# Building a Nanobody Interface on a Helical Surface of Greasy and Polar Residues

The surface in this lesson is a hard one to grip. It is built mostly from helices, and it mixes oily side chains with small polar ones and several positively charged lysines. A binder has to cover the oily parts while still satisfying the polar groups among them.

The target is a DUF4363 domain-containing protein from a Pyrinomonadaceae bacterium, and the binder is a nanobody. Every structure and every change in binding described here is a computer prediction; nothing has been measured in the laboratory. Residues are numbered sequentially along each chain, not by an antibody numbering scheme.

Target sequence: MKKLLLPIALLSCLAFAGCSKDAEIESFITEFETVTQTMTSKIESGDAEGAKKVFDEKKESLKASWDGIKGARGFQVSEESKKKLMASVTKNVTALSGAVMKGAMKGGNANDMKSLLKEYQDIFKM

Starting nanobody: DVQLVESGGGLVQPGGSLRLSCAASESILRFPNIAWYRQGPGEQRELVAVILSDGSTDYADSVKGRFTISRDNAKNMVYLLMSNLRPEDTAVYYCNRGFLEPWGQGTQVTVSS

In silico complex, binder last:
Amino acid sequence: MKKLLLPIALLSCLAFAGCSKDAEIESFITEFETVTQTMTSKIESGDAEGAKKVFDEKKESLKASWDGIKGARGFQVSEESKKKLMASVTKNVTALSGAVMKGAMKGGNANDMKSLLKEYQDIFKM
Amino acid sequence: DVQLVESGGGLVQPGGSLRLSCAASESILRFPNIAWYRQGPGEQRELVAVILSDGSTDYADSVKGRFTISRDNAKNMVYLLMSNLRPEDTAVYYCNRGFLEPWGQGTQVTVSS
């Protein structure tokens, strides 16, 4: 189901004519927040391996969706969607990185947590 | 576009104290998590203390009770107060917004008898 939201958004655009990349941005935000918040919760509970599994399962879908929206031109994206996207990314990446930083200080798996965060950030270039 | 500049290092005797400073170009300290790291000779960089955007703090076990991280948002500064310093605290100290490149030059702390 990794592409279900994208096909649905594309079908909706075709059905109503004249839509922009805003629907794809909303779809990305939904998946991104779900994945990132789940990873954060698992790290906070000491489950770094669970967080890595969640990331590994979703990273290709997130990367594809991110790649599809990061190249969108100004006329394709409303200012509201840009603002919402950046607010969501800032808030959720900050929460994840904070959880990783605290977890890395406490666990014997600190290098795994550092590597997970770096790999995550490399997808989004944050 | 993030520039964090470390300062306040020096030579100190065991049991002494130092306060390190992390100065940021404007706005960045308003929101992000900031941490202090250190790298001893021939060692990998390790996380020492963190202050999160919500103000919470945490410390590596090796420095708990001796080091205090704080932030002054009005001055765009983060500090590391190091007390009861030991020879094993000798390292180059860095501040960073996570594990992100580029790293600053760091500030050398040397604890020797």
């Amino acid at each position: 189901m990794k592409k279900l939201l994208l096909p649905i958004a594309l079908l909706s655009c075709l059905a109503f004519a004249g839509c922009s990349k805003d629907a794809e941005i909303e779809s990305f935000i939904t998946e991104f927040e779900t994945v990132t918040q789940t990873m954060t919760s698992k790290i906070e509970s000491g489950d770094a391996e669970g967080a890595k599994k969640v990331f590994d399962e979703k990273k290709e879908s997130l990367k594809a969706s991110w790649d599809g929206i990061k190249g969108a031109r100004g006329f394709q994206v409303s200012e509201e969607s840009k603002k919402k996207l950046m607010a969501s990314v800032t808030k959720n990446v900050t929460a994840l990185s904070g959880a990783v930083m605290k977890g890395a200080m406490k666990g014997g798996n600190a290098n795994d947590m550092k590597s997970l965060l770096k790999e995550y950030q490399d997808i989004f270039k944050m | 576009d993030v520039q964090l500049v470390e300062s306040g290092g020096g030579l100190v005797q065991p049991g002494g104290s130092l306060r390190l400073s992390c100065a940021a170009s404007e706005s960045i300290l308003r929101f992000p998590n900031i941490a202090w790291y250190r790298q001893g000779p021939g060692e990998q960089r390790e996380l020492v203390a963190v202050i999160l955007s919500d103000g919470s703090t945490d410390y590596a076990d090796s420095v708990k009770g001796r080091f205090t991280i704080s932030r002054d948002n009005a001055k765009n500064m983060v500090y590391l107060l190091m007390s009861n310093l030991r020879p094993e605290d000798t390292a180059v100290y860095y501040c960073n917004r996570g594990f992100l490149e580029p790293w600053g030059q760091g500030t050398q702390v040397t604890v020797s008898s």

The site's oily residues include Val93, Val100, Met101, Met105 and Leu117. Thr94, Ser97 and Gln121 are polar, and Lys102, Lys114 and Lys118 carry positive charge.

In the starting nanobody, the side chain of Asn33 in CDR1 hydrogen-bonds to the target's Thr94 backbone and to Ser97, and also rests against Met101. Leu47 (framework) and Val50 (CDR2) cover Met101 and Met105. Also in CDR2, Leu52 contacts Lys102 and Asp58 contacts Met105. Phe99 in CDR3 lies against Lys114 and Leu117.

Each step below tests one or two replacements on the current lead, the best design so far.

## Step 1: N33F

This CDR1 replacement is predicted to weaken binding, so the starting design remains the current lead. Asn33 gives two hydrogen bonds, to Thr94's backbone and to Ser97, plus contact with Met101. The model cannot place Phe33 reliably. A likely reason for the loss is that phenylalanine's side chain cannot hydrogen-bond.

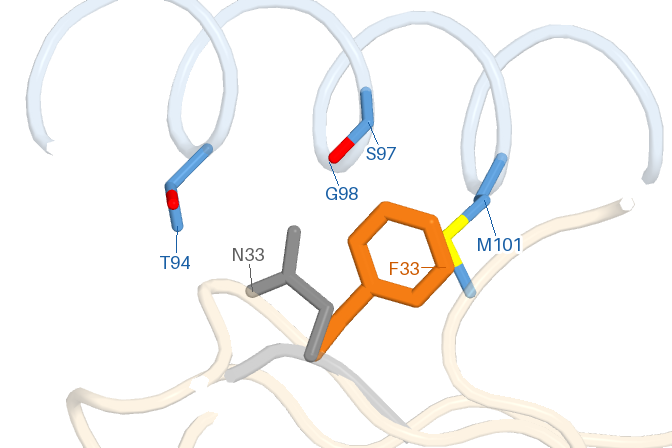
N33F, with the old side chain in gray, the new one in orange and target residues Thr94, Ser97, Gly98 and Met101 in blue; the variant is laid onto the earlier design's pose. In every panel, a dashed line is a polar contact in that particular model; the text counts only contacts that most of the models share.

## Step 2: Y59W and G98T

Together, these replacements in CDR2 and CDR3 make a poorer predicted binder, and the current lead stays. Before the change, the binder's Tyr59 only grazes the target's Met105, and its Gly98 only grazes Met101. Neither new side chain has a dependable modelled position. Such light contacts do not explain the result, and the pair cannot be separated.

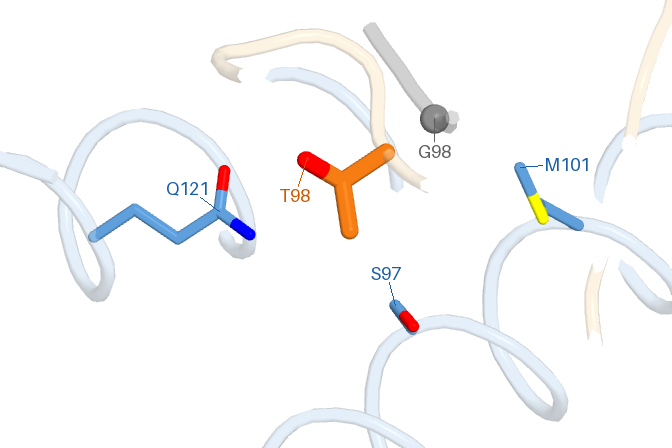
The G98T replacement in the binder, near target residues Ser97, Met101 and Gln121.

## Step 3: V50N

This single CDR2 replacement is predicted to strengthen binding, and Asn50 joins the current lead. Val50 touches Met101 and Met105; Asn50 keeps only Met101. The surroundings shift too. Pro32 now meets Val93, Leu52 trades Lys102 for Thr94, and Asp58 forms a salt bridge with Lys102, while Asn33 loses its bond to Thr94's backbone and its contact with Met101. The new pairing of opposite charges may help, though gains and losses are mixed.

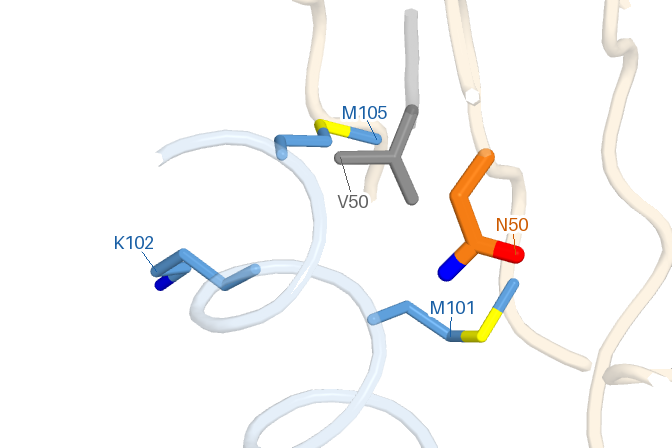
The V50N replacement, with target residues Met101, Lys102 and Met105.

## Step 4: F31A and P32I

With both CDR1 replacements, the nanobody is predicted to bind more tightly, so Ala31 and Ile32 are carried forward. Phe31 has no steady contact, whereas Ala31 hydrogen-bonds to Thr94 through its own backbone. Pro32 covers Val93 and Thr94; Ile32 makes only light contact with Thr90 and Thr94. Elsewhere, Asn33 recovers its bond to Thr94's backbone and its contact with Met101, and Phe99 reaches Val100. Leu52 loses Thr94 and the target's Gly98, and Asp58 loses its packing against Lys102. The smaller alanine may suit this crowded spot, but the two replacements' effects cannot be divided.

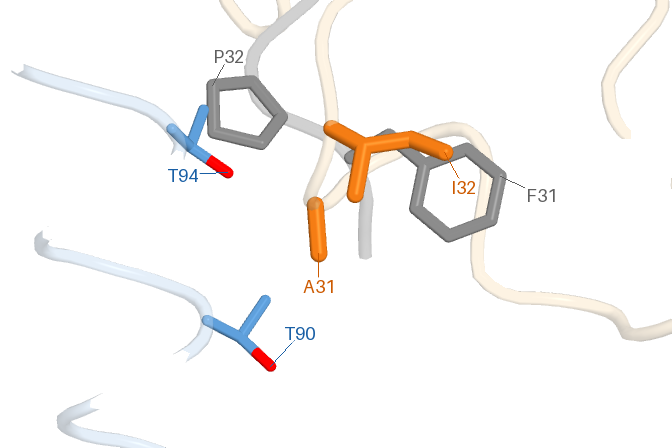
The F31A and P32I replacements beside target residues Thr90 and Thr94, with the old binder laid onto the new pose.

## Step 5: A31H and N33Y

This CDR1 pair is predicted to weaken binding greatly, and the current lead is unchanged. Ala31 supplies a backbone hydrogen bond to Thr94; Asn33 bonds to Thr94's backbone through its side chain and touches Met101. The model settles on no clear position for His31 or Tyr33. Both newcomers are larger than the residues they replace, which may disturb this closely spaced pair, but the loss cannot be assigned to either one.

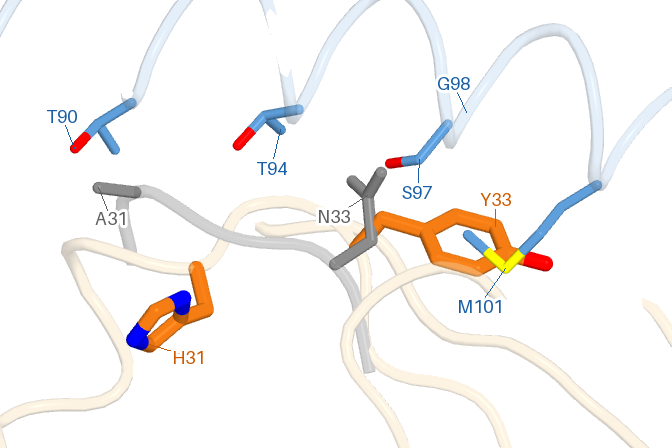
The A31H and N33Y replacements, laid onto the earlier design's pose, with target residues Thr90, Thr94, Ser97, Gly98 and Met101.

## Step 6: Y59W and L100H

The double replacement is a much poorer predicted binder, and neither change is kept. Tyr59 in CDR2 has only a slight contact with Met105. Leu100 in CDR3 is far more engaged, lying against Val93, Ser97, Leu117 and Gln121. Neither new residue can be located with confidence. Histidine is more polar than leucine and may suit the oily part of this pocket less well, though Y59W could also contribute.

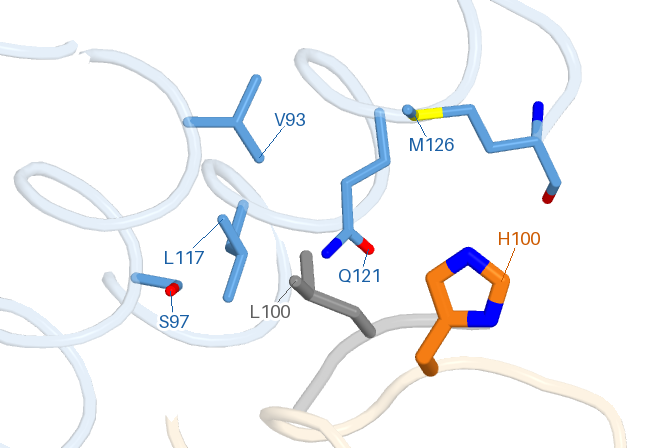
The L100H replacement near target residues Val93, Ser97, Leu117, Gln121 and Met126.

## Step 7: S53G and L100G

Here too the pair is predicted to bind much more weakly, leaving the current lead in place. Ser53, in CDR2, brushes Thr94, while Leu100 covers Val93, Ser97, Leu117 and Gln121. The modelled poses of both glycines are too uncertain to read. Glycine has no side chain with which to replace leucine's broad contact, a plausible cause of at least part of the loss.

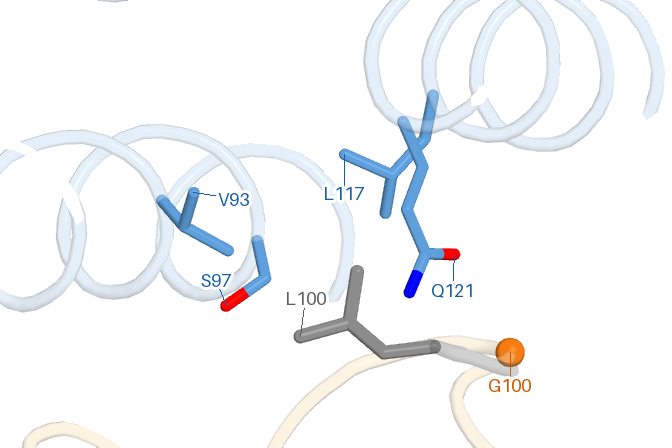
The L100G replacement, laid onto the earlier design's pose, with target residues Val93, Ser97, Leu117 and Gln121.

## Step 8: I32L and D58E

These two conservative-looking replacements are together predicted to weaken binding greatly, so Ile32 and Asp58 stay. Ile32 touches Thr90 and Thr94 lightly, and Asp58 lies against Met105. No reliable placement emerges for Leu32 or Glu58. Leucine is as oily as isoleucine, and glutamate keeps aspartate's charge, so the contacts do not account for so large a drop.

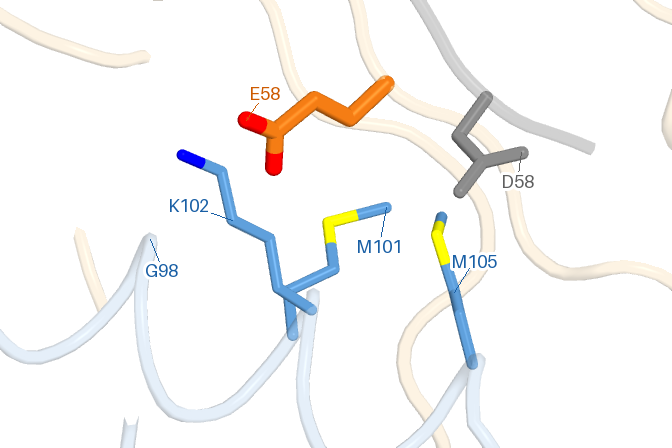
The D58E replacement, with target residues Gly98, Met101, Lys102 and Met105.

## Step 9: N33V and F99P

Combining these CDR1 and CDR3 replacements gives a much poorer predicted binder, and the current lead holds. Asn33 offers its side-chain bond to Thr94's backbone and contact with Met101. Phe99 spans Val100, Met101, Ala104 and Lys114. The model leaves both replacements without a trustworthy position. Valine cannot make asparagine's side-chain hydrogen bond, and proline lacks the aromatic ring; either loss, or both, may matter.

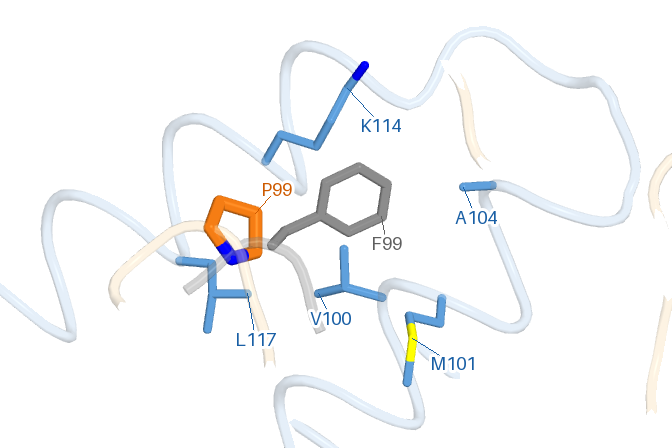
The F99P replacement, laid onto the earlier design's pose, near target residues Val100, Met101, Ala104, Lys114 and Leu117.

## Step 10: F99Y

This lone CDR3 replacement is predicted to strengthen binding greatly, and Tyr99 enters the current lead. The listed contacts are the same before and after: Val100, Met101, Ala104 and Lys114. They therefore do not explain the gain. Tyrosine keeps the aromatic ring and adds a polar hydroxyl, which may suit a patch that is part oily and part charged.

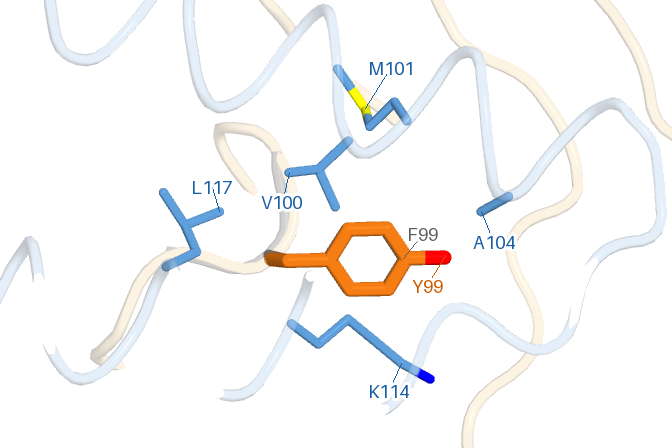
The F99Y replacement among target residues Val100, Met101, Ala104, Lys114 and Leu117.

## Step 11: R97D

The change from arginine to aspartate in CDR3 is predicted to weaken binding greatly; Arg97 remains. Its backbone hydrogen-bonds to the target's Ser97, and no confident placement is available for Asp97. The replacement reverses the charge, but the known contact belongs to the backbone, so the cause stays open.

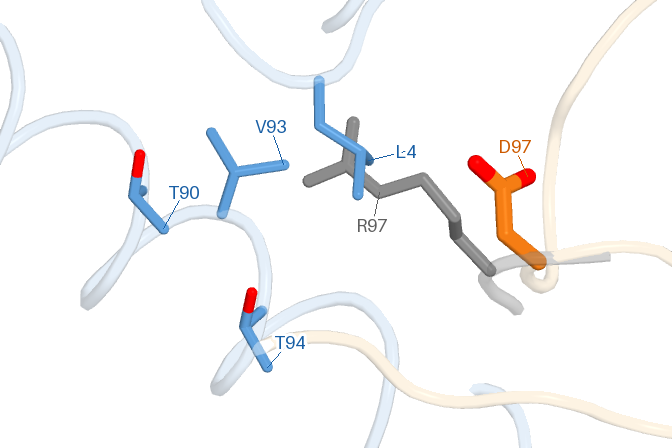
The R97D replacement, with target residues Leu4, Thr90, Val93 and Thr94.

## Step 12: L52F and T57I

This CDR2 pair leaves predicted binding about the same, and the current lead is kept without it. Leu52 lightly touches Met101 and Lys102; Phe52 makes fuller contact with both and adds the target's Gly98. Leu47 also gains Ala104. Residue 57 has no steady contact in either form. The larger aromatic side chain covers more surface, yet that brings no clear predicted benefit.

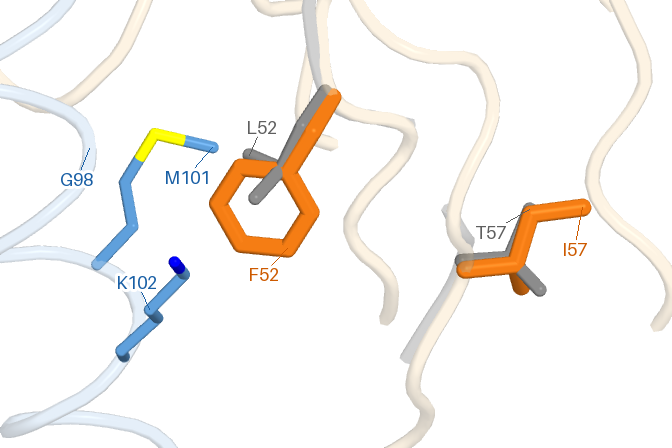
The L52F and T57I replacements, with target residues Gly98, Met101 and Lys102.

## Step 13: N50V and Y99F

Restoring these two earlier residues is predicted to weaken binding greatly, so Asn50 and Tyr99 stay. Val50 touches Met101, just as Asn50 does, and Phe99 meets the same four residues as Tyr99: Val100, Met101, Ala104 and Lys114. Loss of the tyrosine hydroxyl is a likely contributor, since step 10 isolates that difference. Any share due to N50V is unclear.

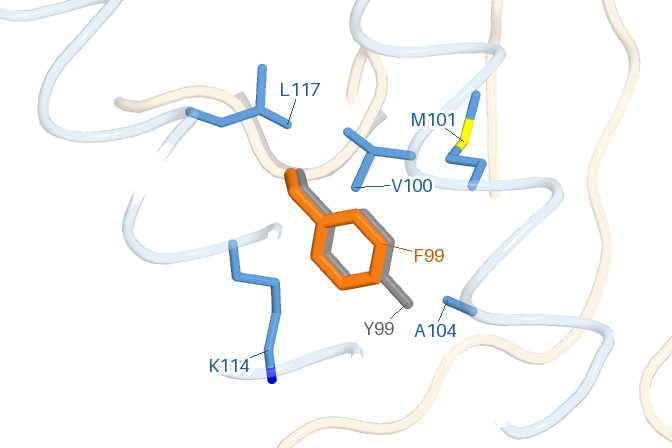
The Y99F replacement as modelled with N50V, near target residues Val100, Met101, Ala104, Lys114 and Leu117.

## Step 14: L52F and Y99F

With this combination the nanobody is predicted to bind much more weakly, and the current lead does not change. Phe52 again broadens contact to the target's Gly98, Met101 and Lys102, and Leu47 gains Ala104. Phe99 retains all of Tyr99's listed contacts. Again, the missing hydroxyl probably matters, and the extra coverage from Phe52 does not make up for the loss.

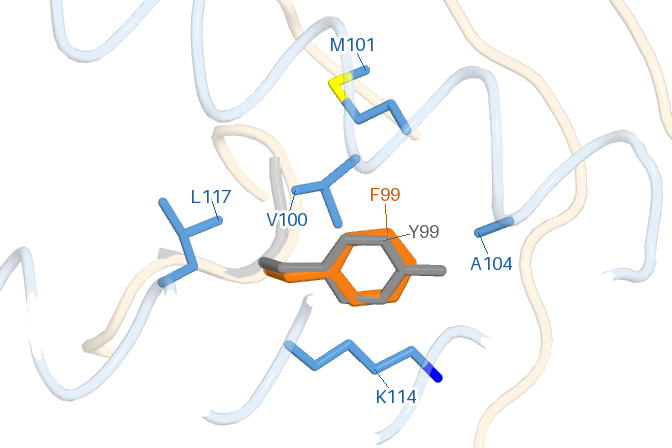
The Y99F replacement as modelled with L52F, near target residues Val100, Met101, Ala104, Lys114 and Leu117.

## Step 15: L100F

On its own, this CDR3 replacement makes a much poorer predicted binder, so Leu100 is retained. Phe100 still meets Val93, Ser97 and Gln121 but gives up Leu117, which Tyr99 now contacts instead. Phenylalanine is oily too, so its larger size may be what suits this spot less well.

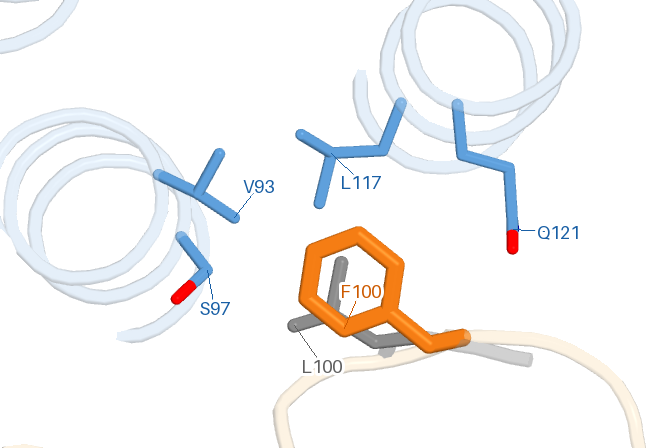
The L100F replacement, with target residues Val93, Ser97, Leu117 and Gln121.

## Step 16: L100S

Serine at this CDR3 position is predicted to weaken binding greatly, and Leu100 again stays. Leucine's contacts with Val93, Ser97, Leu117 and Gln121 are set against a serine that the model cannot position reliably. Serine is smaller and more polar, so it probably covers the oily residues less well.

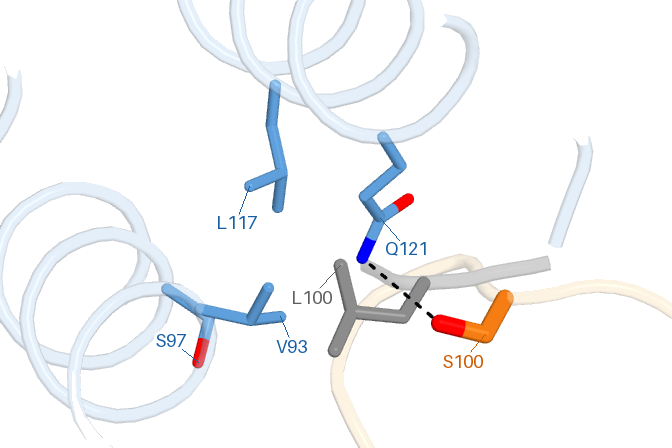
The L100S replacement, with target residues Val93, Ser97, Leu117 and Gln121.

## The resulting design

The best design overall is the lead established at step 10. It carries F31A, P32I, V50N and F99Y, and is predicted to bind far more tightly than the starting nanobody. The model places its interface with confidence.

Final nanobody: DVQLVESGGGLVQPGGSLRLSCAASESILRAINIAWYRQGPGEQRELVANILSDGSTDYADSVKGRFTISRDNAKNMVYLLMSNLRPEDTAVYYCNRGYLEPWGQGTQVTVSS

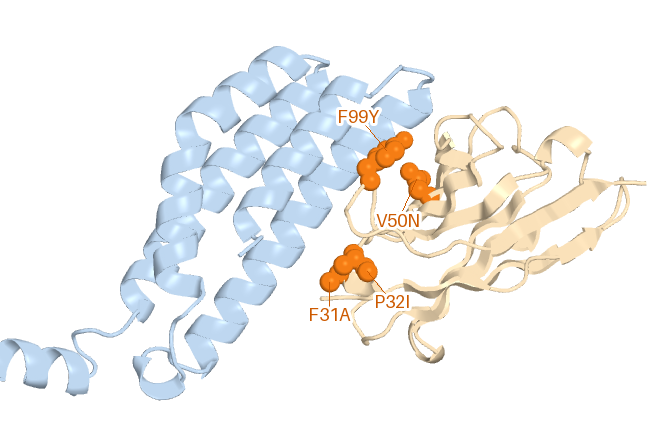
The whole final complex, with the target in pale blue, the binder in pale orange and the side chains that differ from the start as orange spheres.

## What this target wants from a binder

The predictions favor a CDR3 that combines an oily side chain with an aromatic one. At position 100, leucine suits the pocket formed by Val93, Ser97, Leu117 and Gln121; phenylalanine and serine each fare much worse alone. At position 99, tyrosine is strongly favored over phenylalanine beside Val100, Met101, Ala104 and Lys114, even though their listed contacts match.

In CDR1, the predictions favor a side chain at position 33 that can hydrogen-bond to Thr94's backbone while touching Met101. Asparagine does this, and phenylalanine alone is poorer. Tyrosine and valine also appear in weaker designs, but only alongside other changes. Ala31 and Ile32 are favored as a pair, with Ala31 adding a backbone bond to Thr94.

In CDR2, Asn50 is favored over valine when tested alone, although it touches less of the target. Position 52 seems tolerant: more contact from phenylalanine brings no clear gain. Asp58 covers Met105, but its preference over glutamate is uncertain because Ile32 changed in the same step.

Backbone bonds complete the interface, from Arg97 to the target's Ser97 and from Glu101 to Gln121. The predictions advise against aspartate at position 97. More broadly, they favor checking each replacement by itself, because a longer contact list does not reliably signal tighter predicted binding.